Side-chain changes in a minibinder against a DUF7480 protein

The target was a DUF7480 domain-containing protein from Enterobacterales, possibly a single domain of it, with this sequence: MRKYLLAAAVFLLAGCPGPGDRMVPRQSADVVTKGHSVCVVSPLGSEERITAVQINEEQGNALHKTFDDAPVYVARGDCLPVFGFTFSPGKKYSVAYDVKSDSYSSHLVTTEFSTAENASGVISIQPLN

The starting design was a helical minibinder of 79 residues: SLLAALPRILEIVLQSRETRQIAQEVQLRDYRARIARRKGHMRRFRRYRRLHLRASRYLARVIRRLFLAHLAIWILEND

A model of the two together, with the target as the first chain:
Amino acid sequence: MRKYLLAAAVFLLAGCPGPGDRMVPRQSADVVTKGHSVCVVSPLGSEERITAVQINEEQGNALHKTFDDAPVYVARGDCLPVFGFTFSPGKKYSVAYDVKSDSYSSHLVTTEFSTAENASGVISIQPLN
Amino acid sequence: SLLAALPRILEIVLQSRETRQIAQEVQLRDYRARIARRKGHMRRFRRYRRLHLRASRYLARVIRRLFLAHLAIWILEND
């Protein structure tokens, strides 16, 4: 009995999830292999362009790049650029692109995935959503 | 014991998907603000600093919420 009252009190202190100060919407991108490379599949519309990228490897390398003065357009279905970043097998990654549009508010295109190595030594993708 | 559980709960919260996603945005906004400041683009700096501060406050609230929720679960499981 007492532990249920304590747990209920703790949940009341946690408050309700709700609309907070969440800054921009997020859009998930699919990740596939193309050949032996990692491809983050562009969900971009024709007027959308990326202006920054962030790639983080769990306990490893990171890439941060901005290009506000030279935004990059990538057709839907094409691979988003990774600017020379090398993905290794057996690692977890998070990737975010800052996306701008003339018509509406900016948003992030994001993906999380882990990598593995198949029997042939070729990198494979396991989505983390 | 409770004292041993608190750091484990915090680690679970910090490694959660929701926390990682928000931290990703915080990190990106911080980086963009610092680049804008270095380049002397003061309007961009103020915008990204504001966005960074907002995202940081949101992250703190999410960490608090998740921590307290996991603590409640720990209380229920230690019967």

The site on the target had three parts: a largely hydrophobic helix from K3 to A14, a loop around D21 and R22, and a set of strands with adjoining loops, bearing Q54, H64, D68 and D98. The binder's second helix lay mainly against the strands, and its third ran past the loops to the target's helix. All structures and effects on binding described here came from computational prediction, with no laboratory measurement. Each step mutated the working design, meaning the best so far, and only an improvement replaced it.

The first step was R20G/L76I, which was predicted to be detrimental as far as binding went. Glycine removed the second helix's salt bridge to target E112, and it generally favors helices less than arginine does. In the third helix, isoleucine still lay against target Y4 and A7 but stopped packing against K3. Either mutation could have been responsible, and both were dropped.

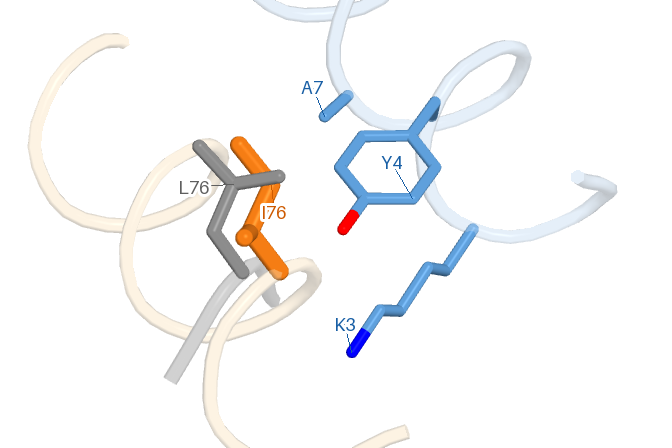
L76I is shown with the old side chain in gray, the new one in orange, and target K3, Y4 and A7 in blue. Dashes in these pictures mark polar contacts in a single prediction; the discussion ignores those that don't recur across predictions.

With R32K, the predicted interface was likely on a par with that of the working design. Like arginine, lysine at this second-helix position formed a hydrogen bond to target T51 and salt bridges to D68 and D98. One positive side chain apparently stood in for another, and the binder kept R32.

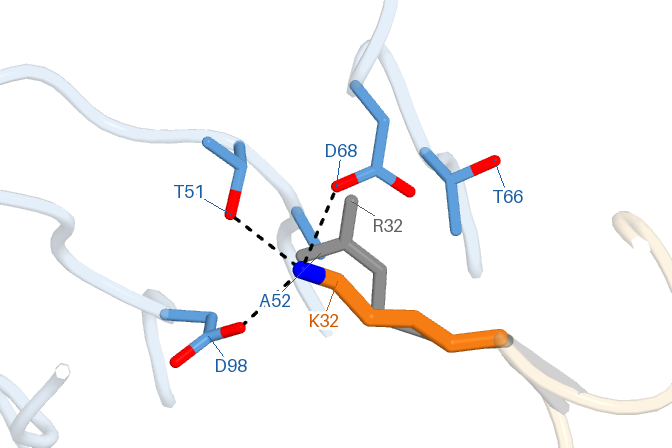
R32K is shown among target T51, A52, T66, D68 and D98.

For R61E/D79T, the model indicated essentially unaltered binding. Reversing the charge at binder position 61 exchanged a salt bridge with target D21 for one with R22, suggesting that this loop could partner either sign. At the binder's tail, threonine replaced the salt bridge to target K3 with a backbone hydrogen bond. Neither mutation was kept.

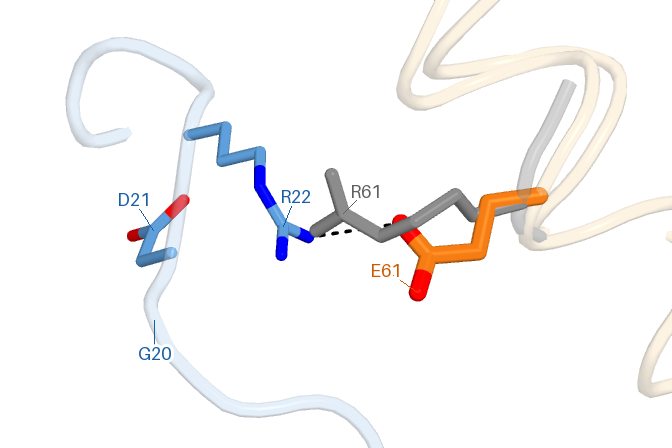
R61E is shown beside target G20, D21 and R22.

For the Q27E variant, the predicted affinity improved. Glutamine in the second helix had rested against target Q54 and H64 and hydrogen-bonded to N56. Glutamate stayed against Q54 and formed a hydrogen bond to H64. A carboxylate has much the same reach as the amide but is a stronger acceptor, which may have suited the histidine. Q27E entered the working design.

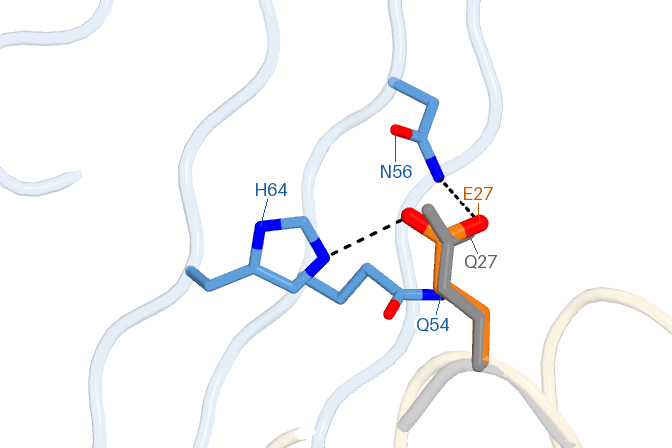
Q27E is shown with target Q54, N56 and H64.

When Q24D was introduced, the modelled complex was about as tight as before. The shorter side chain gave up a hydrogen bond to target R26 and packing against A96, but found S94. Nearby, target E112 lost its salt bridge to binder R20 and gained a hydrogen bond from binder Q21. These exchanges may have cancelled out, and Q24 stayed.

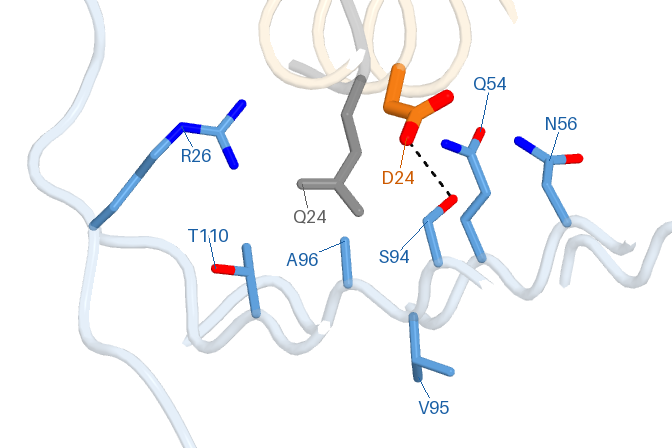
Q24D is shown among target residues including R26, Q54, S94 and A96.

In terms of predicted binding, E27R was detrimental. Arginine lay against target N56 and lost both the hydrogen bond to H64 and the packing against Q54. A long, positive hydrogen-bond donor was probably a poor match for a place where a compact acceptor had fitted. The working design retained E27.

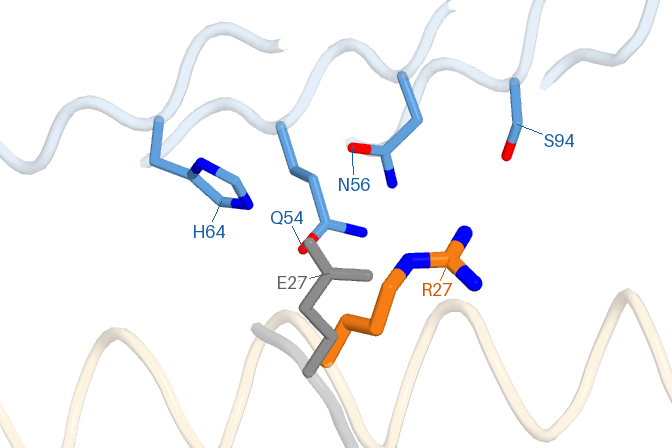
E27R is shown with target Q54, N56, H64 and S94.

The next step, I35E/R47H, gave a computed interface likely better than that of the working design. Binder position 35 only grazed target T66 before and after. In the third helix, R47 had held its positive charge near target K100, whereas histidine made no lasting contact. Relief of repulsion was a plausible reason, although that close approach had also vanished with Q24D without benefit. The mutations were not tested separately, and both were carried forward.

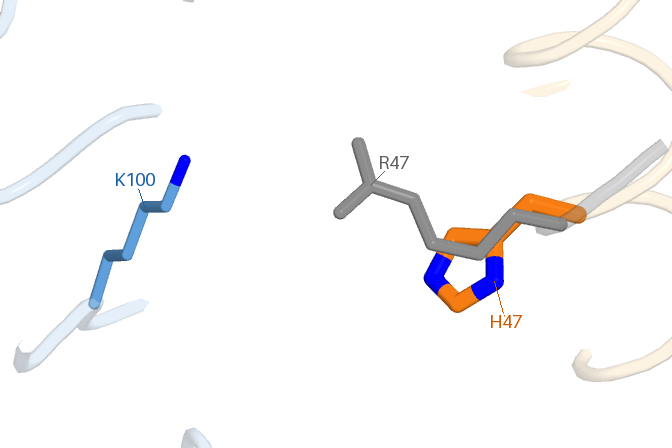
R47H is shown with target K100.

For R29N/R54W, the model reported greatly impaired binding. Asparagine lost the salt bridge to target D98, while tryptophan gave up the third helix's contact with M23 and only brushed G20. The hydrogen bond from binder E27 to target H64 also disappeared, as did the backbone bond between binder Q24 and target Q54. The disturbance seemed to spread along the interface, and the pair was discarded.

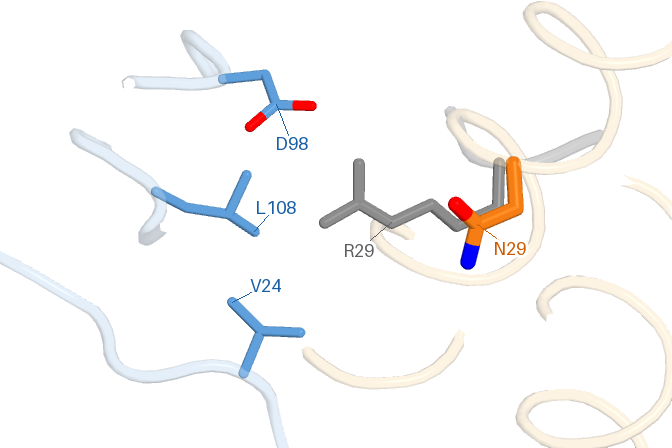
R29N is shown with target V24, D98 and L108.

The predicted affinity of the R44Q variant declined. Arginine in the third helix had rested against target D68, which glutamine scarcely reached. With D69 next door, this target loop was acidic, so a long positive side chain probably suited it better than a shorter neutral one. The binder kept R44.

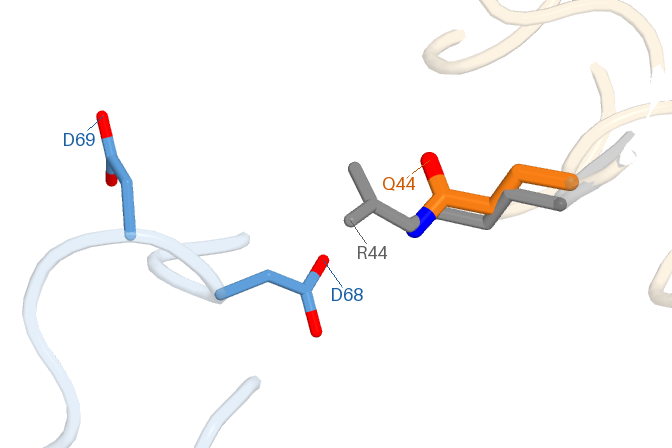
R44Q is shown beside target D68 and D69.

With L71I in place, the modelled complex was no different in strength. Both leucine and isoleucine lay against V10 on the target's helix, so this hydrophobic contact seemed indifferent to where the side chain branched. L71 remained in the working design.

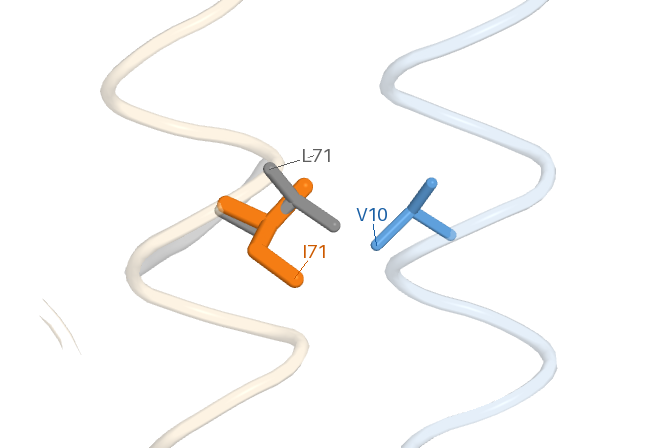
L71I is shown with target V10.

As far as binding the target went, E27L was expected to be detrimental. In the working design, glutamate hydrogen-bonded to target N56 and H64. Leucine could do neither and made only glancing contact with Q54, and binder Y31 also lost its bond to the backbone of H64. Together with the arginine result, this pointed to a preference for an acceptor here. E27 stayed.

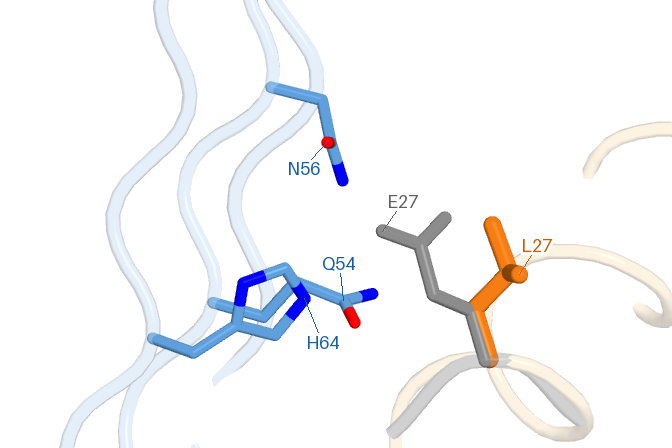
E27L is shown with target Q54, N56 and H64.

The predicted interface for A69V was likely equal to that of the working design. Alanine in the third helix had only skimmed target F11 and A14, and valine merely skimmed A14. The added hydrophobic bulk apparently found little to cover at this edge of the interface, and it was not adopted.

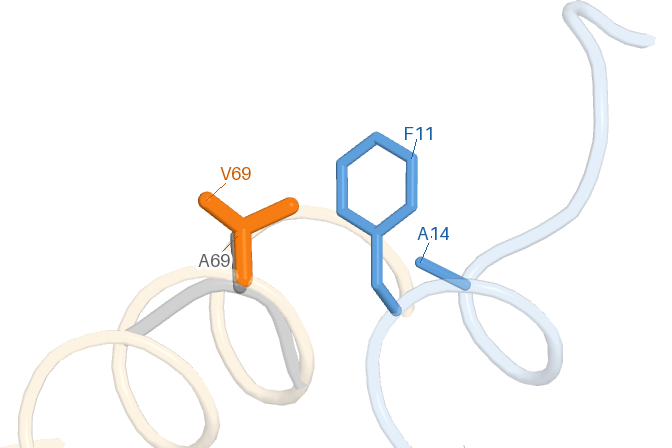
A69V is shown near target F11 and A14.

Modelling of R32H/I73W indicated impaired binding. Histidine lay against target T66 and hydrogen-bonded to D68, but lacked arginine's salt bridges and no longer reached T51, A52 or D98. Tryptophan found no stable partner where isoleucine had grazed target F11. Losing D98 may have mattered, though a cost from the bulky tryptophan could not be excluded. Both were dropped.

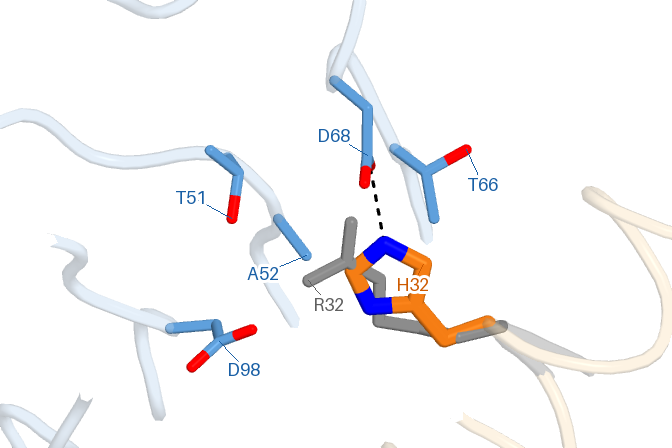
R32H is shown among target T51, A52, T66, D68 and D98.

For the R32Q variant, the computed affinity improved. Glutamine gave up the salt bridges but stayed against target A52 and hydrogen-bonded to D98, so a positive charge was evidently unnecessary here. Binder Y48 meanwhile engaged target D68. It had also done so in the lysine and histidine variants, so that contact alone did not explain the gain. R32Q joined the working design.

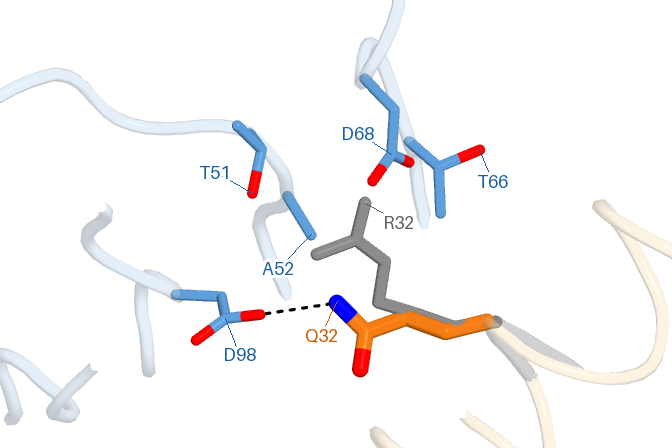
R32Q is shown among target T51, A52, T66, D68 and D98.

When Y48K was introduced, the complex was predicted to be far weaker. Tyrosine in the third helix had both packed against target D68 and hydrogen-bonded to it. Lysine might seem a natural partner for aspartate, but the variant could not be placed reliably on the target, leaving its contacts unknown. The aromatic ring may have supported the interface or the binder's own fold. Y48 was retained.

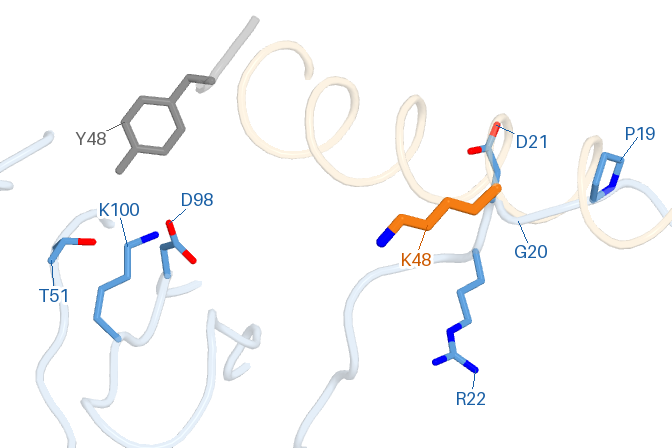
Y48K is shown laid onto the earlier design's pose, with target residues including D21, R22, T51, D98 and K100.

The R29F/A72S step was detrimental to predicted binding. Phenylalanine traded the salt bridge with target D98 for packing against V24, and also removed a positive charge near K100. Serine kept alanine's contacts with target A7, V10 and F11, but brought a hydroxyl into that hydrophobic patch. Either the lost salt bridge or the added polarity could have been costly, and neither mutation was kept.

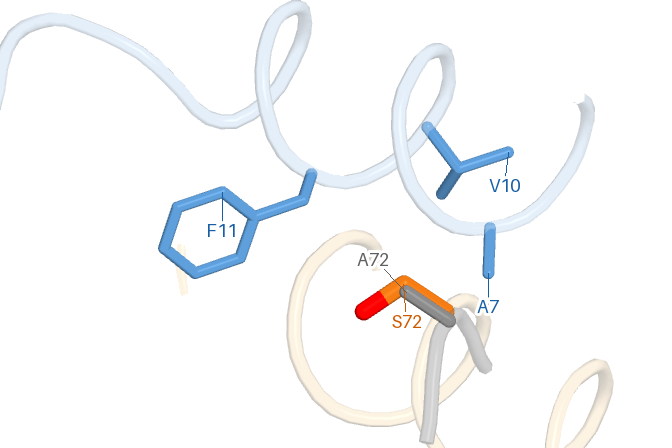
A72S is shown against target A7, V10 and F11.

With A72F, the modelled interface was likely as good as that of the working design. Phenylalanine lay against target A7 and F11 but no longer against V10. The patch seemed able to accommodate a much larger hydrophobic group without rewarding it, so the binder kept A72.

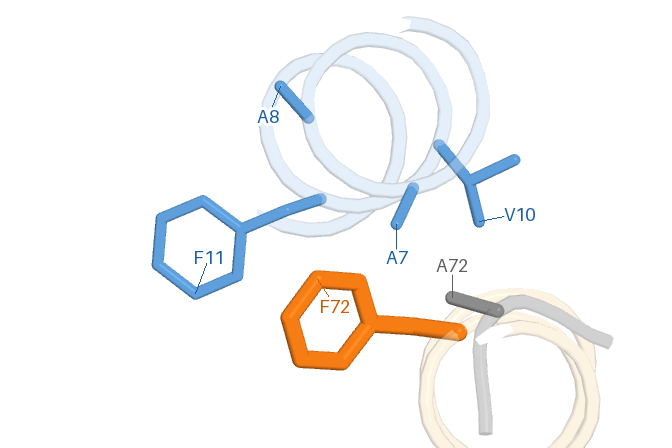
A72F is shown against target A7, A8, V10 and F11.

The prediction for Y31H/L76K was essentially unaltered binding. Histidine still packed against and hydrogen-bonded to target H64, though it lost tyrosine's contacts with K65 and T66. Lysine let go of target K3, Y4 and A7, and binder L68 and A72 lost some packing on the same helix. The contacts did not explain why these losses cost so little. The pair was not adopted.

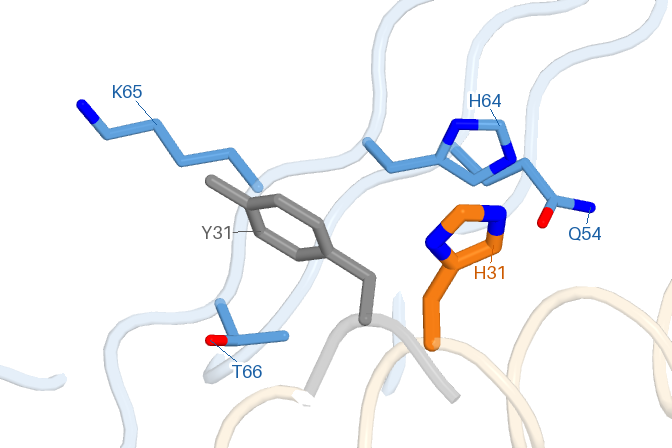
Y31H is shown with target Q54, H64, K65 and T66.

For L76K alone, the predicted affinity held steady. Lysine again made no persistent contact, and binder L68 drew away from target V10, L13 and A14. This suggested that packing at this end of the third helix contributed little, and hinted that R20G had been the costlier mutation in the first step. L76 stayed.

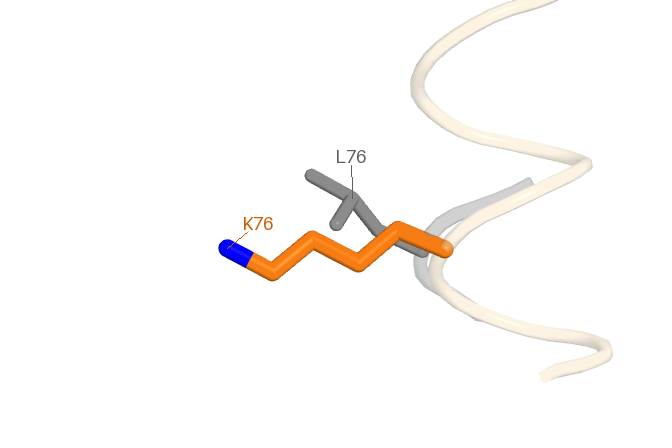
L76K is shown with the old binder laid onto the new pose and no target residue near enough to draw.

The best design overall carried Q27E/R32Q/I35E/R47H. Its predicted binding was far better than that of the start, its interface was modelled with confidence, and its sequence was: SLLAALPRILEIVLQSRETRQIAQEVELRDYQAREARRKGHMRRFRHYRRLHLRASRYLARVIRRLFLAHLAIWILEND

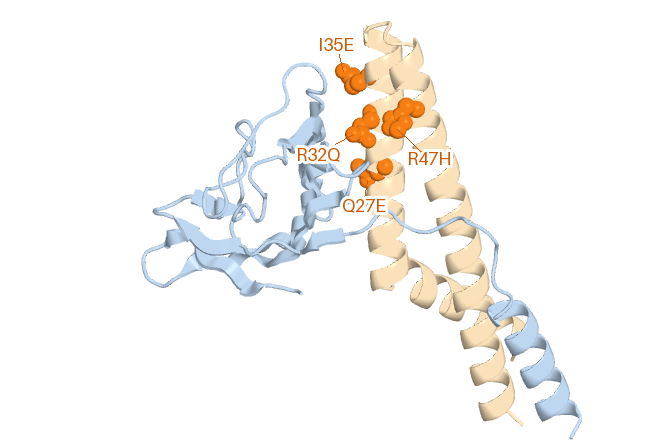
The whole final complex is shown with the target in pale blue, the binder in pale orange, and the side chains that differ from the start as orange spheres.

Taken together, the predictions favored a binder with well-matched polar side chains facing the target's strands and the acidic loop beside them. Binder position 27 did best with glutamate, an acceptor for target H64, and worse with arginine or leucine. Position 32 did best with glutamine reaching target A52 and D98. Near target D68 and D69, arginine was preferred to glutamine at binder position 44, and tyrosine was strongly preferred to lysine at 48.

Evidence from paired mutations was less direct. It favored keeping binder R29 opposite target D98, R20 opposite E112 and R54 by the loop at R22, and it favored binder E35 together with H47, which removed a positive charge near target K100. It cautioned against glycine at binder position 20, histidine at 32, serine at 72 and tryptophan at 54 or 73, though none of these was tested alone. Along the target's hydrophobic helix the predictions were more permissive: other nonpolar side chains at binder positions 69, 71 and 72, and even lysine at 76, were tolerated but brought no gain.